# Reading the interface between a nanobody and a LysR-type protein

The target is an HTH LysR-type domain-containing protein from Pseudomonadota, possibly just one domain of it.

Target sequence: MSDKRLLVFYTVAKVLSFTKAAKKLHMTQPAVTFQVRQLEEKFDLKLFDRKQNRIYLTEAGQKAFYYADKIFNLNNEMQHELKILSDEQNTSINLGGSTTVAQYLLPLLLKGFLKEYPF

Starting nanobody (VHH): QVQLQESGGGLVQAGGSLRLSCAASGRTSYIFYLGWFRQAPGKEREFVATIIRFGPNTYYTDSVKGRFTISRDNAKNTVYLQMNSLKPDDTAVYYCAATPRPDDDTSEPEGYDYWGQGTQVTVSS

Predicted structure:
Amino acid sequence: MSDKRLLVFYTVAKVLSFTKAAKKLHMTQPAVTFQVRQLEEKFDLKLFDRKQNRIYLTEAGQKAFYYADKIFNLNNEMQHELKILSDEQNTSINLGGSTTVAQYLLPLLLKGFLKEYPF
Amino acid sequence: QVQLQESGGGLVQAGGSLRLSCAASGRTSYIFYLGWFRQAPGKEREFVATIIRFGPNTYYTDSVKGRFTISRDNAKNTVYLQMNSLKPDDTAVYYCAATPRPDDDTSEPEGYDYWGQGTQVTVSS
């Protein structure tokens, strides 16, 4: 499942509006609707109901939202912890004995490190 | 339509305990948060605690953390507020409230669509 599809669902769920979610995501409303429909088709479950011109999360939608929220929070925690580790390693590395050399090589080392730890 | 019915209020001495119950009926499948607010005479309605319908997430106002515990029984569509170490400042009408919105602003009364009639809790010194 792509991170974009889950993010679209999560955003719609937080505001209970396809139009408002589209604005937040810088997407068209039809694109938002398509992404949600693809997720619903993957699980063969409706995640939203329409009632009295309002949108609600179904029971399946409530469960999906709970896990989507955990996934995004864990992703944010991982990015934070990796940023701390990268900052610590880069300040301790003496690459060629010069601060200028370290500053030039720092972006390259970060790219290599992130490729080996893609999470 | 969701109906909420509180029970368990009453008079208790400071330091004592009470357990409030809130039974939900009607279209309960759309409820996302179910929780408690309170209103002392002459004061605004204040957030106390809320619980997510699916998952372990609970939220409390600071003044009740460590003393109050919110819990749920989904099979009975009922939420409980266990209130321990009660203080005179806890005296209020306690309202059960519910919303279908997963909005992070769970502390505002305007975020809740359904309300019970309230149950009086009085803590004597």
């Amino acid at each position: 499942m792509s991170d974009k599809r889950l993010l679209v669902f999560y955003t719609v769920a937080k505001v209970l509006s396809f139009t408002k979610a589209a604005k937040k995501l810088h997407m068209t409303q039809p694109a938002v609707t398509f992404q949600v429909r693809q997720l619903e088709e993957k699980f063969d479950l409706k995640l939203f109901d329409r009632k009295q011109n309002r949108i609600y999360l179904t029971e399946a939608g409530q469960k999906a939202f709970y896990y989507a929220d955990k996934i995004f929070n864990l992703n944010n925690e991982m990015q934070h912890e990796l940023k701390i580790l990268s900052d610590e390693q880069n300040t301790s590395i003496n690459l060629g004995g010069s601060t200028t050399v370290a500053q030039y090589l720092l972006p390259l080392l970060l790219k290599g490190f992130l490729k080996e730890y893609p999470f | 339509q969701v109906q909420l019915q509180e029970s368990g209020g009453g008079l208790v001495q400071a330091g004592g305990s009470l357990r409030l119950s809130c039974a939900a009926s009607g279209r309960t499948s759309y409820i996302f948060y179910l929780g408690w607010f309170r209103q002392a005479p002459g004061k605004e309605r204040e957030f106390v605690a809320t619980i997510i319908r699916f998952g372990p997430n609970t939220y409390y106002t600071d003044s009740v953390k460590g003393r109050f515990t919110i819990s749920r029984d989904n099979a009975k569509n009922t939420v409980y507020l266990q209130m321990n170490s009660l203080k005179p400042d806890d005296t209020a009408v306690y309202y059960c409230a519910a919303t279908p919105r997963p909005d992070d602003d769970t502390s505002e009364p305007e975020g809740y669509d359904y309300w019970g009639q309230g149950t009086q809790v009085t803590v004597s010194s």

Numbering runs sequentially along each chain and follows no antibody scheme.

The target site combines strand residues Asp49, Lys51, Tyr56 and Leu57 with a helical surface running from Glu59 to Lys70 and a patch formed by Ala13, Lys14 and Leu16. Of the nanobody's binding loops, CDR1 spans the strand residues and the helix around Gln62, CDR2 lies along that helix, and CDR3 reaches the patch and neighboring Tyr56, Leu57 and Phe65.

All structures and effects here are computed rather than measured, from comparisons of predicted interfaces. Each mutant makes its replacements in the nanobody and is judged against its parent, the running best.

## 1. p.Phe54Leu + p.Gly55Met + p.Asp103Tyr

In CDR2, Phe54 rests against target Glu59, Gln62 and Lys63, while Gly55 grazes target Tyr66. In CDR3, Asp103 just reaches target Lys14.

The mutant is predicted to improve binding greatly and becomes the running best. Leu54 keeps the same partners, Met55 lies against target Tyr66 and Tyr67, and Tyr103 has no steady contact in this model. Nearby contacts shift: binder Ile52 takes over from Pro56 against Tyr66, and binder Arg53 forms a salt bridge with target Glu59. Covering the target tyrosines plausibly helps, although no single replacement can take the credit.

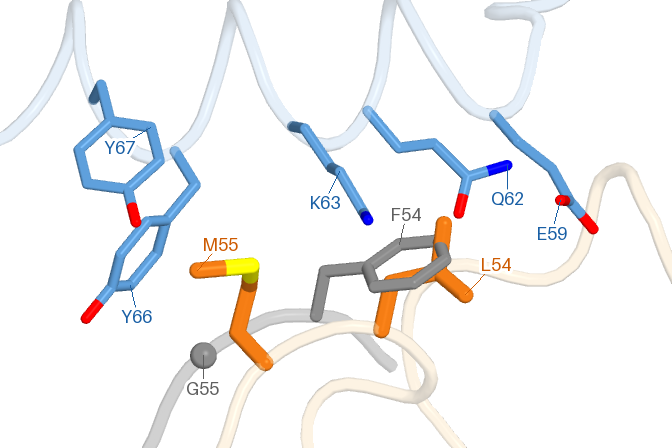
Replacements p.Phe54Leu + p.Gly55Met, with old side chains gray, new ones orange, and target Glu59, Gln62, Lys63, Tyr66 and Tyr67 blue. The close-ups each come from a single predicted structure, whose polar contacts are dashed; a bond that most other predictions lack is treated as absent in the text.

## 2. p.Tyr30Asn + p.Phe32His + p.Asn57Asp

In CDR1, Tyr30 hydrogen-bonds to target Asp49 and leans on Lys51 and Tyr56, while Phe32 meets target Gln62 and Phe65. In CDR2, Asn57 hydrogen-bonds to target Tyr66.

This combination ranks far worse and is dropped. It yields no reliable binding arrangement, so new contacts cannot be read. Exchanging both CDR1 rings for smaller, more polar groups may remove important buried surface.

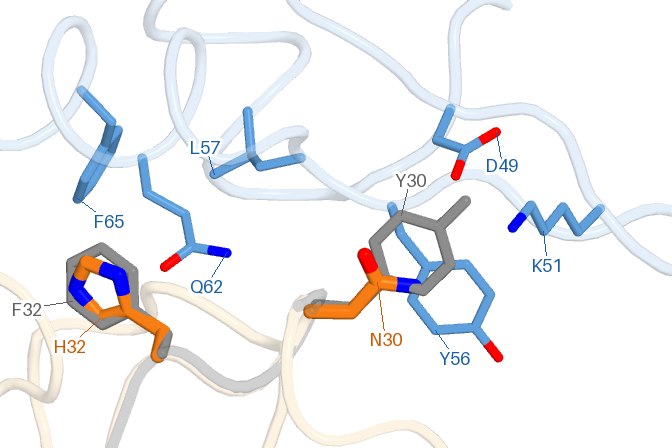
Replacements p.Tyr30Asn + p.Phe32His beside target Asp49, Lys51, Tyr56, Gln62 and Phe65.

## 3. p.Arg27Phe + p.Ser29Ala

Arg27 in CDR1 sits near the similarly charged target Lys51. Ser29 touches target Glu59 and makes a backbone hydrogen bond to Gln62.

The pair is predicted to be neutral, and the running best stands. Phe27 finds no lasting partner, while Ala29 keeps the backbone bond, which needs no serine hydroxyl. The salt bridge from binder Arg53 is among the contacts lost. These changes may be minor or may offset the relief of charge repulsion.

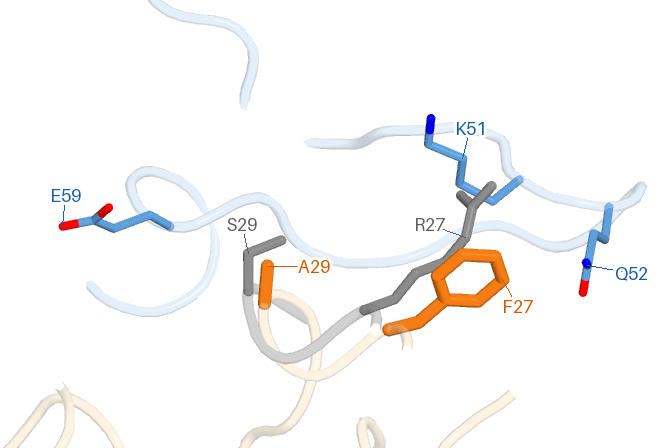
Replacements p.Arg27Phe + p.Ser29Ala with target Lys51, Gln52 and Glu59.

## 4. p.Met55Phe

Met55 in CDR2 lies across target Tyr66 and Tyr67.

Phenylalanine is expected to enhance affinity and is carried forward. It retains both tyrosines and also reaches target Lys63, even as binder Arg53 loses its salt bridge. A flat, relatively rigid ring probably fits the aromatic faces and the lysine's hydrocarbon stem better than flexible methionine does.

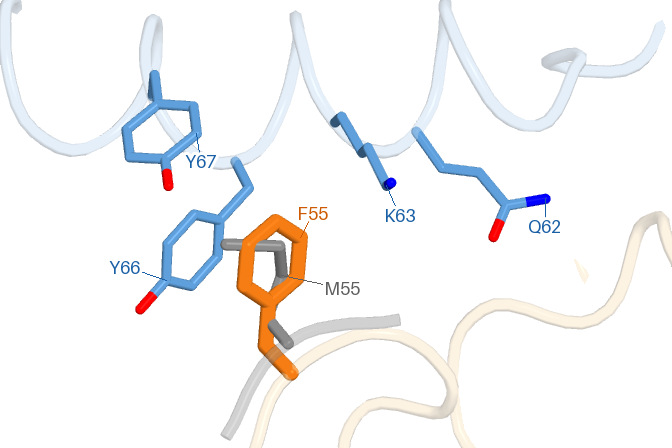
Replacement p.Met55Phe among target Gln62, Lys63, Tyr66 and Tyr67.

## 5. p.Tyr30Trp + p.Phe55Met + p.Pro100Met

Tyr30 engages target Asp49, Lys51 and Tyr56, and Phe55 covers target Lys63, Tyr66 and Tyr67. Pro100 in CDR3 also touches Tyr56.

The set is computed to be strongly unfavorable and is discarded. Each new residue keeps its predecessor's partners, though binder Tyr103 loses a contact it has by now acquired with target Lys14. The contacts do little to explain so large a drop. Undoing the previous gain probably contributes, and tryptophan's bulk may too.

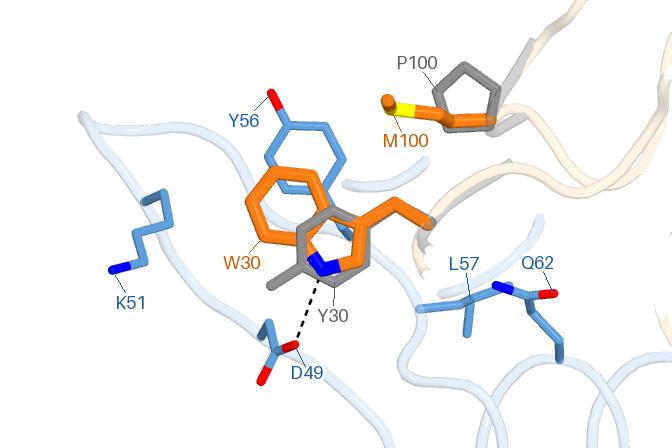
Replacements p.Tyr30Trp + p.Pro100Met near target Asp49, Lys51 and Tyr56.

## 6. p.Asn57Asp + p.Asp104Ile

Asn57 rests on target Tyr66 and hydrogen-bonds to it. Asp104 in CDR3, paired with target Lys14 in the starting design, has no steady partner in the running best.

This mutant ranks better, and both replacements are kept. Asp57 preserves the Tyr66 interactions and adds a salt bridge to target Lys70, while Ile104 makes no consistent contact. The new charge pair is the likeliest explanation, but its effect is not isolated. The result also suggests that the CDR1 replacements drive the loss in mutant 2.

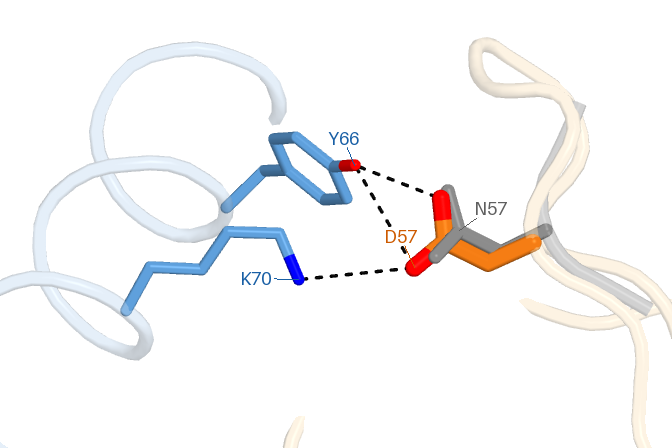
Replacement p.Asn57Asp with target Tyr66 and Lys70.

## 7. p.Pro100Val

Pro100 sits against the ring of target Tyr56.

Valine ranks about the same and is not adopted. It touches the same tyrosine, suggesting that another small nonpolar side chain can do this job without proline's backbone constraint.

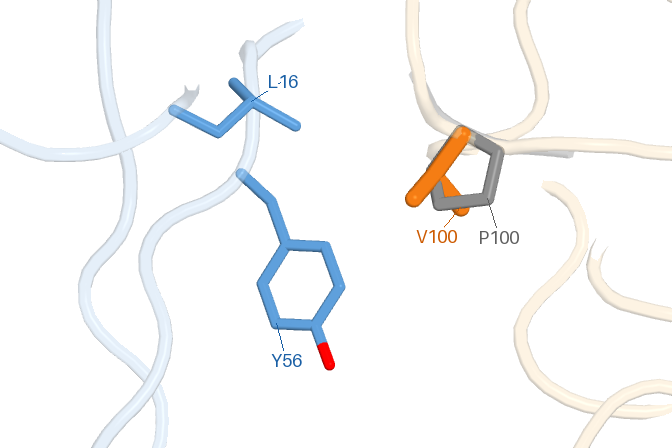
Replacement p.Pro100Val near target Leu16 and Tyr56.

## 8. p.Tyr30Pro + p.Leu54Phe

Tyr30 bonds to target Asp49 and lies along Lys51 and Tyr56. Leu54 contacts target Glu59, Gln62 and Lys63.

Together the replacements are predicted to impair binding, so neither is kept. Pro30 retains Tyr56 and gains a backbone hydrogen bond to Gln62 but gives up Asp49 and Lys51. Phe54 keeps leucine's partners, while binder Arg53 loses a hydrogen bond to Gln62. Proline's short reach is a plausible cause, although restoring Phe54 may also cost something.

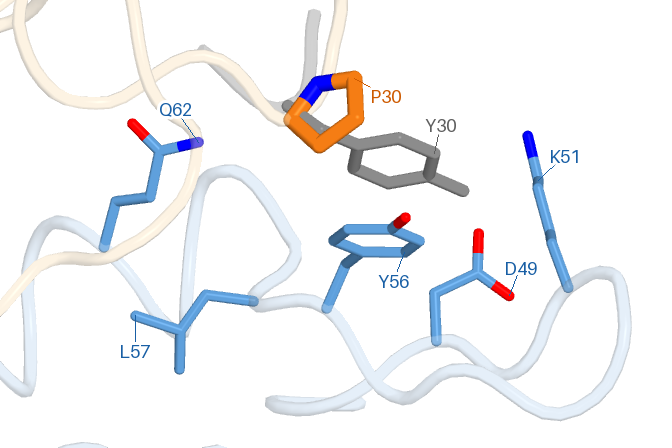
Replacement p.Tyr30Pro beside target Asp49, Lys51, Tyr56 and Gln62.

## 9. p.Phe55Gly

Phe55 covers Lys63, Tyr66 and Tyr67 on the target helix.

Removing its side chain is expected to reduce affinity, and phenylalanine stays. Gly55 only brushes Tyr66. Binder Pro56 returns to that tyrosine and Arg53 regains its salt bridge, apparently without making up the loss. This lone replacement supports the idea that covering the aromatic patch matters.

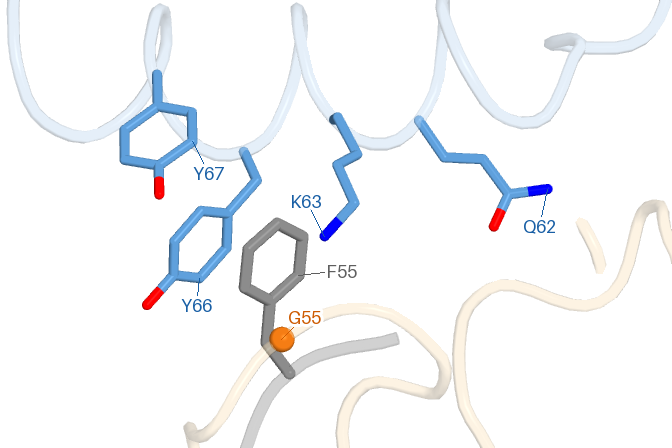
Replacement p.Phe55Gly with target Gln62, Lys63, Tyr66 and Tyr67.

## 10. p.Phe55Pro + p.Tyr103Thr

Phe55 occupies the same helical patch, and in the running best Tyr103 lies against target Lys14 and Phe65.

The mutant is predicted to be strongly deleterious and is set aside. Pro55 keeps target Lys63 and Tyr66 but misses Tyr67, Thr103 scarcely reaches its partners, and binder Asp57 loses its salt bridge to target Lys70. Shrinking aromatic residues in both loops probably compounds the damage, and proline may also reshape CDR2.

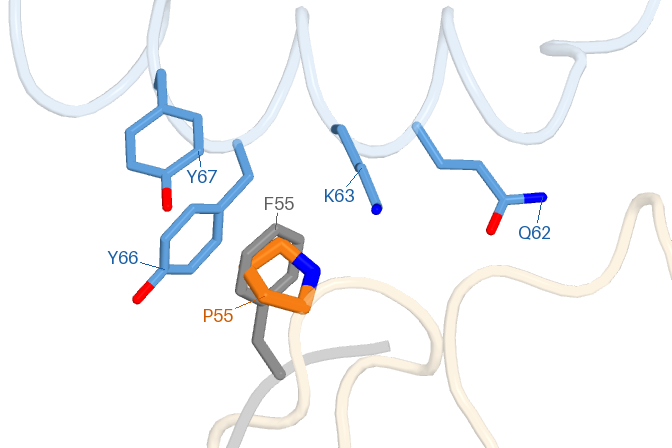
Replacement p.Phe55Pro beside target Gln62, Lys63, Tyr66 and Tyr67.

## 11. p.Pro102Ile + p.Tyr103Trp

Pro102 in CDR3 nestles among target Leu16, Leu57 and Phe65. Its neighbor Tyr103 meets target Lys14 and Phe65.

This pair ranks far worse, leaving the running best unchanged. Ile102 keeps Leu57 and Phe65 but trades Leu16 for target Ala13 and Lys14, and Trp103 loses Phe65. Both newcomers are hydrophobic, so shape or loop stiffness seems to matter here beyond nonpolar character alone.

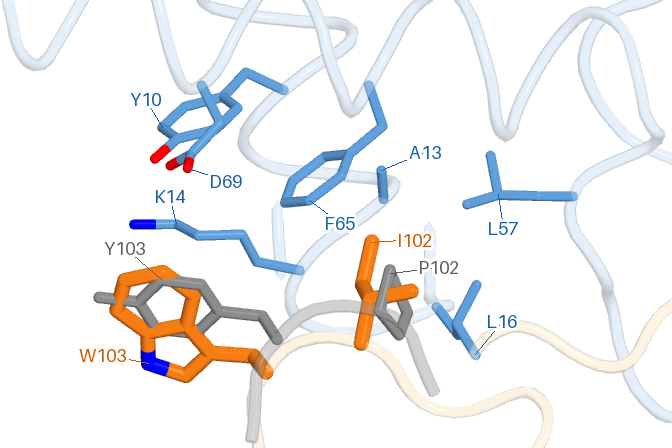
Replacements p.Pro102Ile + p.Tyr103Trp among target Ala13, Lys14, Leu16, Leu57 and Phe65.

## 12. p.Pro100Met

Pro100 has target Tyr56 as its partner.

Methionine is predicted to be neutral, so proline remains. The longer side chain keeps that contact and adds none, much like valine. This tolerance suggests that the loss in mutant 5 comes mainly from its other replacements.

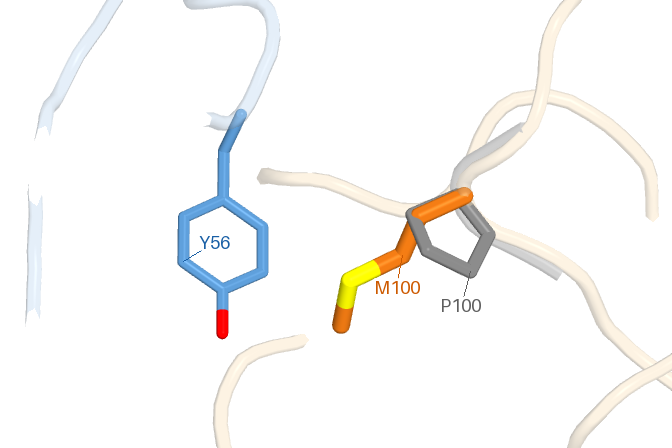
Replacement p.Pro100Met next to target Tyr56.

## 13. p.Phe55Trp

The ring of Phe55 contacts target Lys63, Tyr66 and Tyr67.

Tryptophan is computed to be unfavorable and is not retained. It touches the same residues, so the contacts alone give no explanation. With glycine and methionine also ranking below phenylalanine, the patch appears to prefer a particular size and shape.

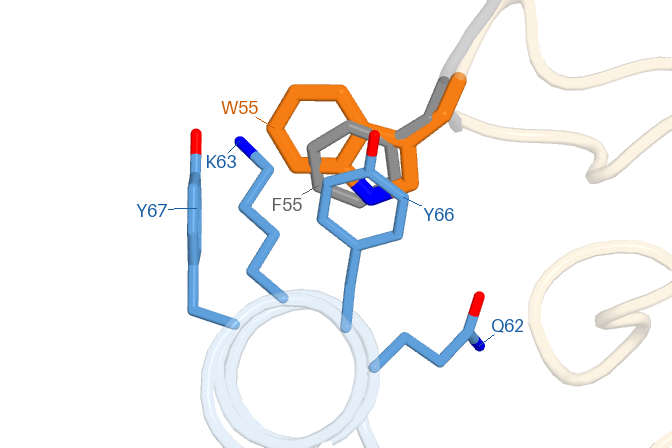
Replacement p.Phe55Trp among target Gln62, Lys63, Tyr66 and Tyr67.

## 14. p.Arg27His + p.Pro102Asn + p.Tyr103Asn

Arg27 skims target Lys51 and Gln52. Pro102 and Tyr103 together cover target Lys14, Leu16, Leu57 and Phe65.

These replacements are expected to reduce affinity sharply and are rejected. His27 has no steady partner, and Asn103 keeps only Lys14. Asn102 still touches Phe65 and hydrogen-bonds to the backbone of target Ala13, but it loses both leucines. A new polar bond probably cannot repay the lost hydrophobic burial.

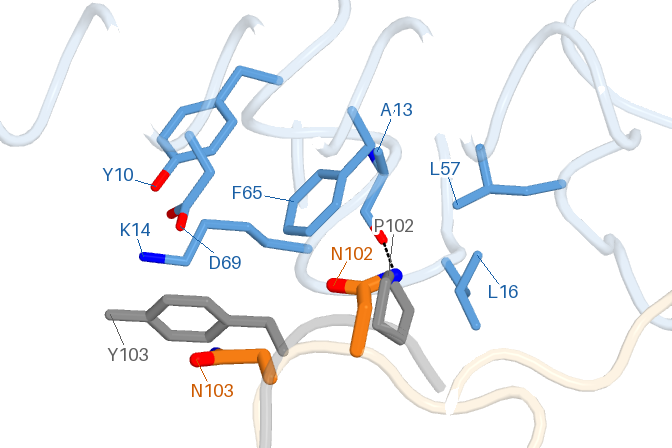
Replacements p.Pro102Asn + p.Tyr103Asn with target Ala13, Lys14, Leu16, Leu57 and Phe65.

## 15. p.Pro102Phe + p.Tyr103Ser

Pro102 sits against target Leu16, Leu57 and Phe65, with Tyr103 alongside on target Lys14 and Phe65.

The combination is predicted to impair binding severely and goes no further. Phe102 retains proline's partners and adds target Ala13 and Lys14, whereas Ser103 holds no stable contact. Touching more residues evidently need not mean a better fit. The cost could come from losing the tyrosine ring, from altering the loop at position 102, or from both.

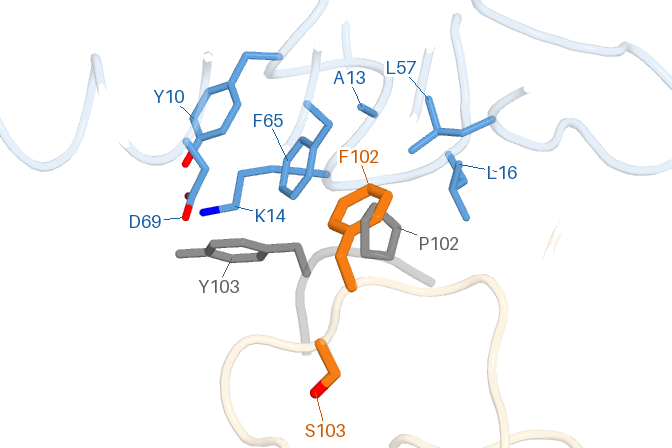
Replacements p.Pro102Phe + p.Tyr103Ser near target Ala13, Lys14, Leu16, Leu57 and Phe65.

## 16. p.Phe32Ser + p.Arg53His

Phe32 presses against target Gln62 and Phe65, and Arg53 in CDR2 hydrogen-bonds to the same glutamine.

The mutant ranks far worse than the running best and is dropped. Ser32 and His53 make only glancing contact with Gln62. Losing aromatic cover and a hydrogen bond at the middle of the site likely explains the result, though their shares cannot be separated.

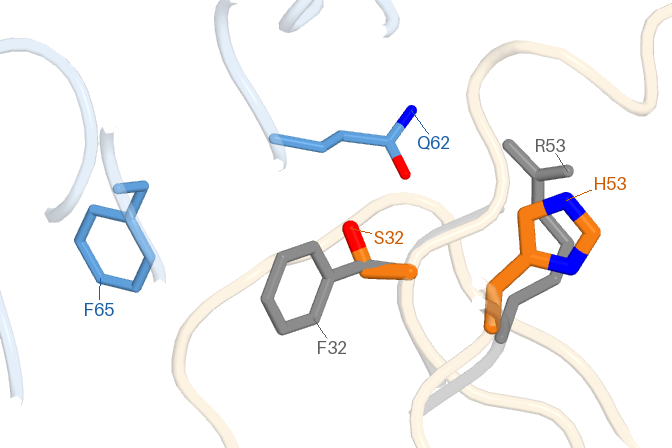
Replacements p.Phe32Ser + p.Arg53His beside target Gln62 and Phe65.

## 17. p.Tyr30Leu + p.Pro102Gly

Tyr30 spans target Asp49, Lys51 and Tyr56, while Pro102 meets target Leu16, Leu57 and Phe65.

This pair is predicted to be deleterious and is not kept. Leu30 retains Tyr56 and makes a backbone hydrogen bond to target Gln62 but loses Asp49 and Lys51. Gly102 merely grazes Phe65. Both positions give up contact, and glycine may also loosen CDR3.

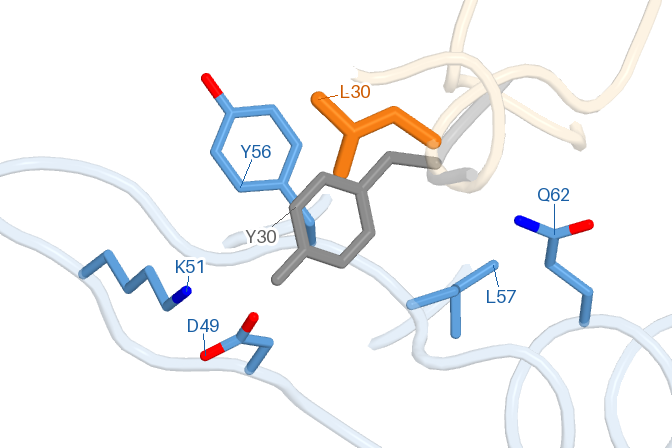
Replacement p.Tyr30Leu with target Asp49, Lys51, Tyr56 and Gln62.

## The resulting design and what the target wants

The overall best is mutant 6, which ranks far better than the starting nanobody and has a confidently predicted interface. Relative to the start, it carries p.Phe54Leu + p.Gly55Phe + p.Asn57Asp + p.Asp103Tyr + p.Asp104Ile.

Final sequence: QVQLQESGGGLVQAGGSLRLSCAASGRTSYIFYLGWFRQAPGKEREFVATIIRLFPDTYYTDSVKGRFTISRDNAKNTVYLQMNSLKPDDTAVYYCAATPRPYIDTSEPEGYDYWGQGTQVTVSS

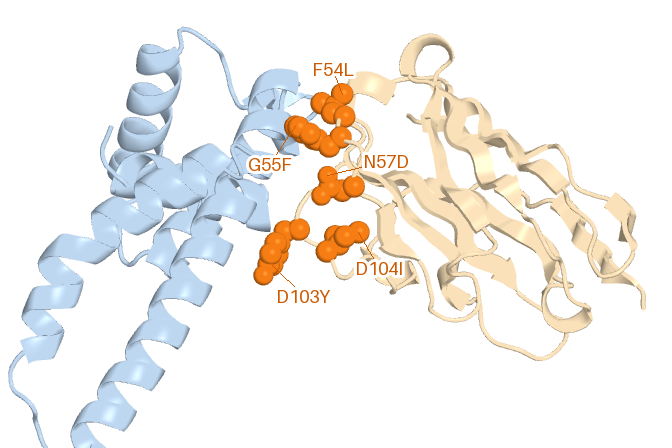
The whole final complex, with the target pale blue, the nanobody pale orange, and side chains that differ from the start as orange spheres.

Along the target helix, the predictions favor phenylalanine at binder position 55, covering Lys63, Tyr66 and Tyr67. This preference is the best supported, because single replacements place it above glycine, methionine and tryptophan. Binder Leu54 and an acidic residue at 57, facing target Lys70, belong to favorable combinations but are never tested alone.

Elsewhere the evidence comes largely from combined replacements. It favors binder Tyr30 reaching target Asp49 and Lys51, binder Phe32 and Arg53 around target Gln62, and compact Pro102 followed by aromatic Tyr103 over the surface around target Phe65. Binder position 100 accepts each nonpolar side chain tried, and positions 27 and 29 appear tolerant.

The predictions argue against shrinking the interface aromatics to small or polar residues, enlarging them to tryptophan, or disturbing the proline and tyrosine pair in CDR3. They favor closely fitted rings on this target, supported by well-placed hydrogen bonds and complementary charge.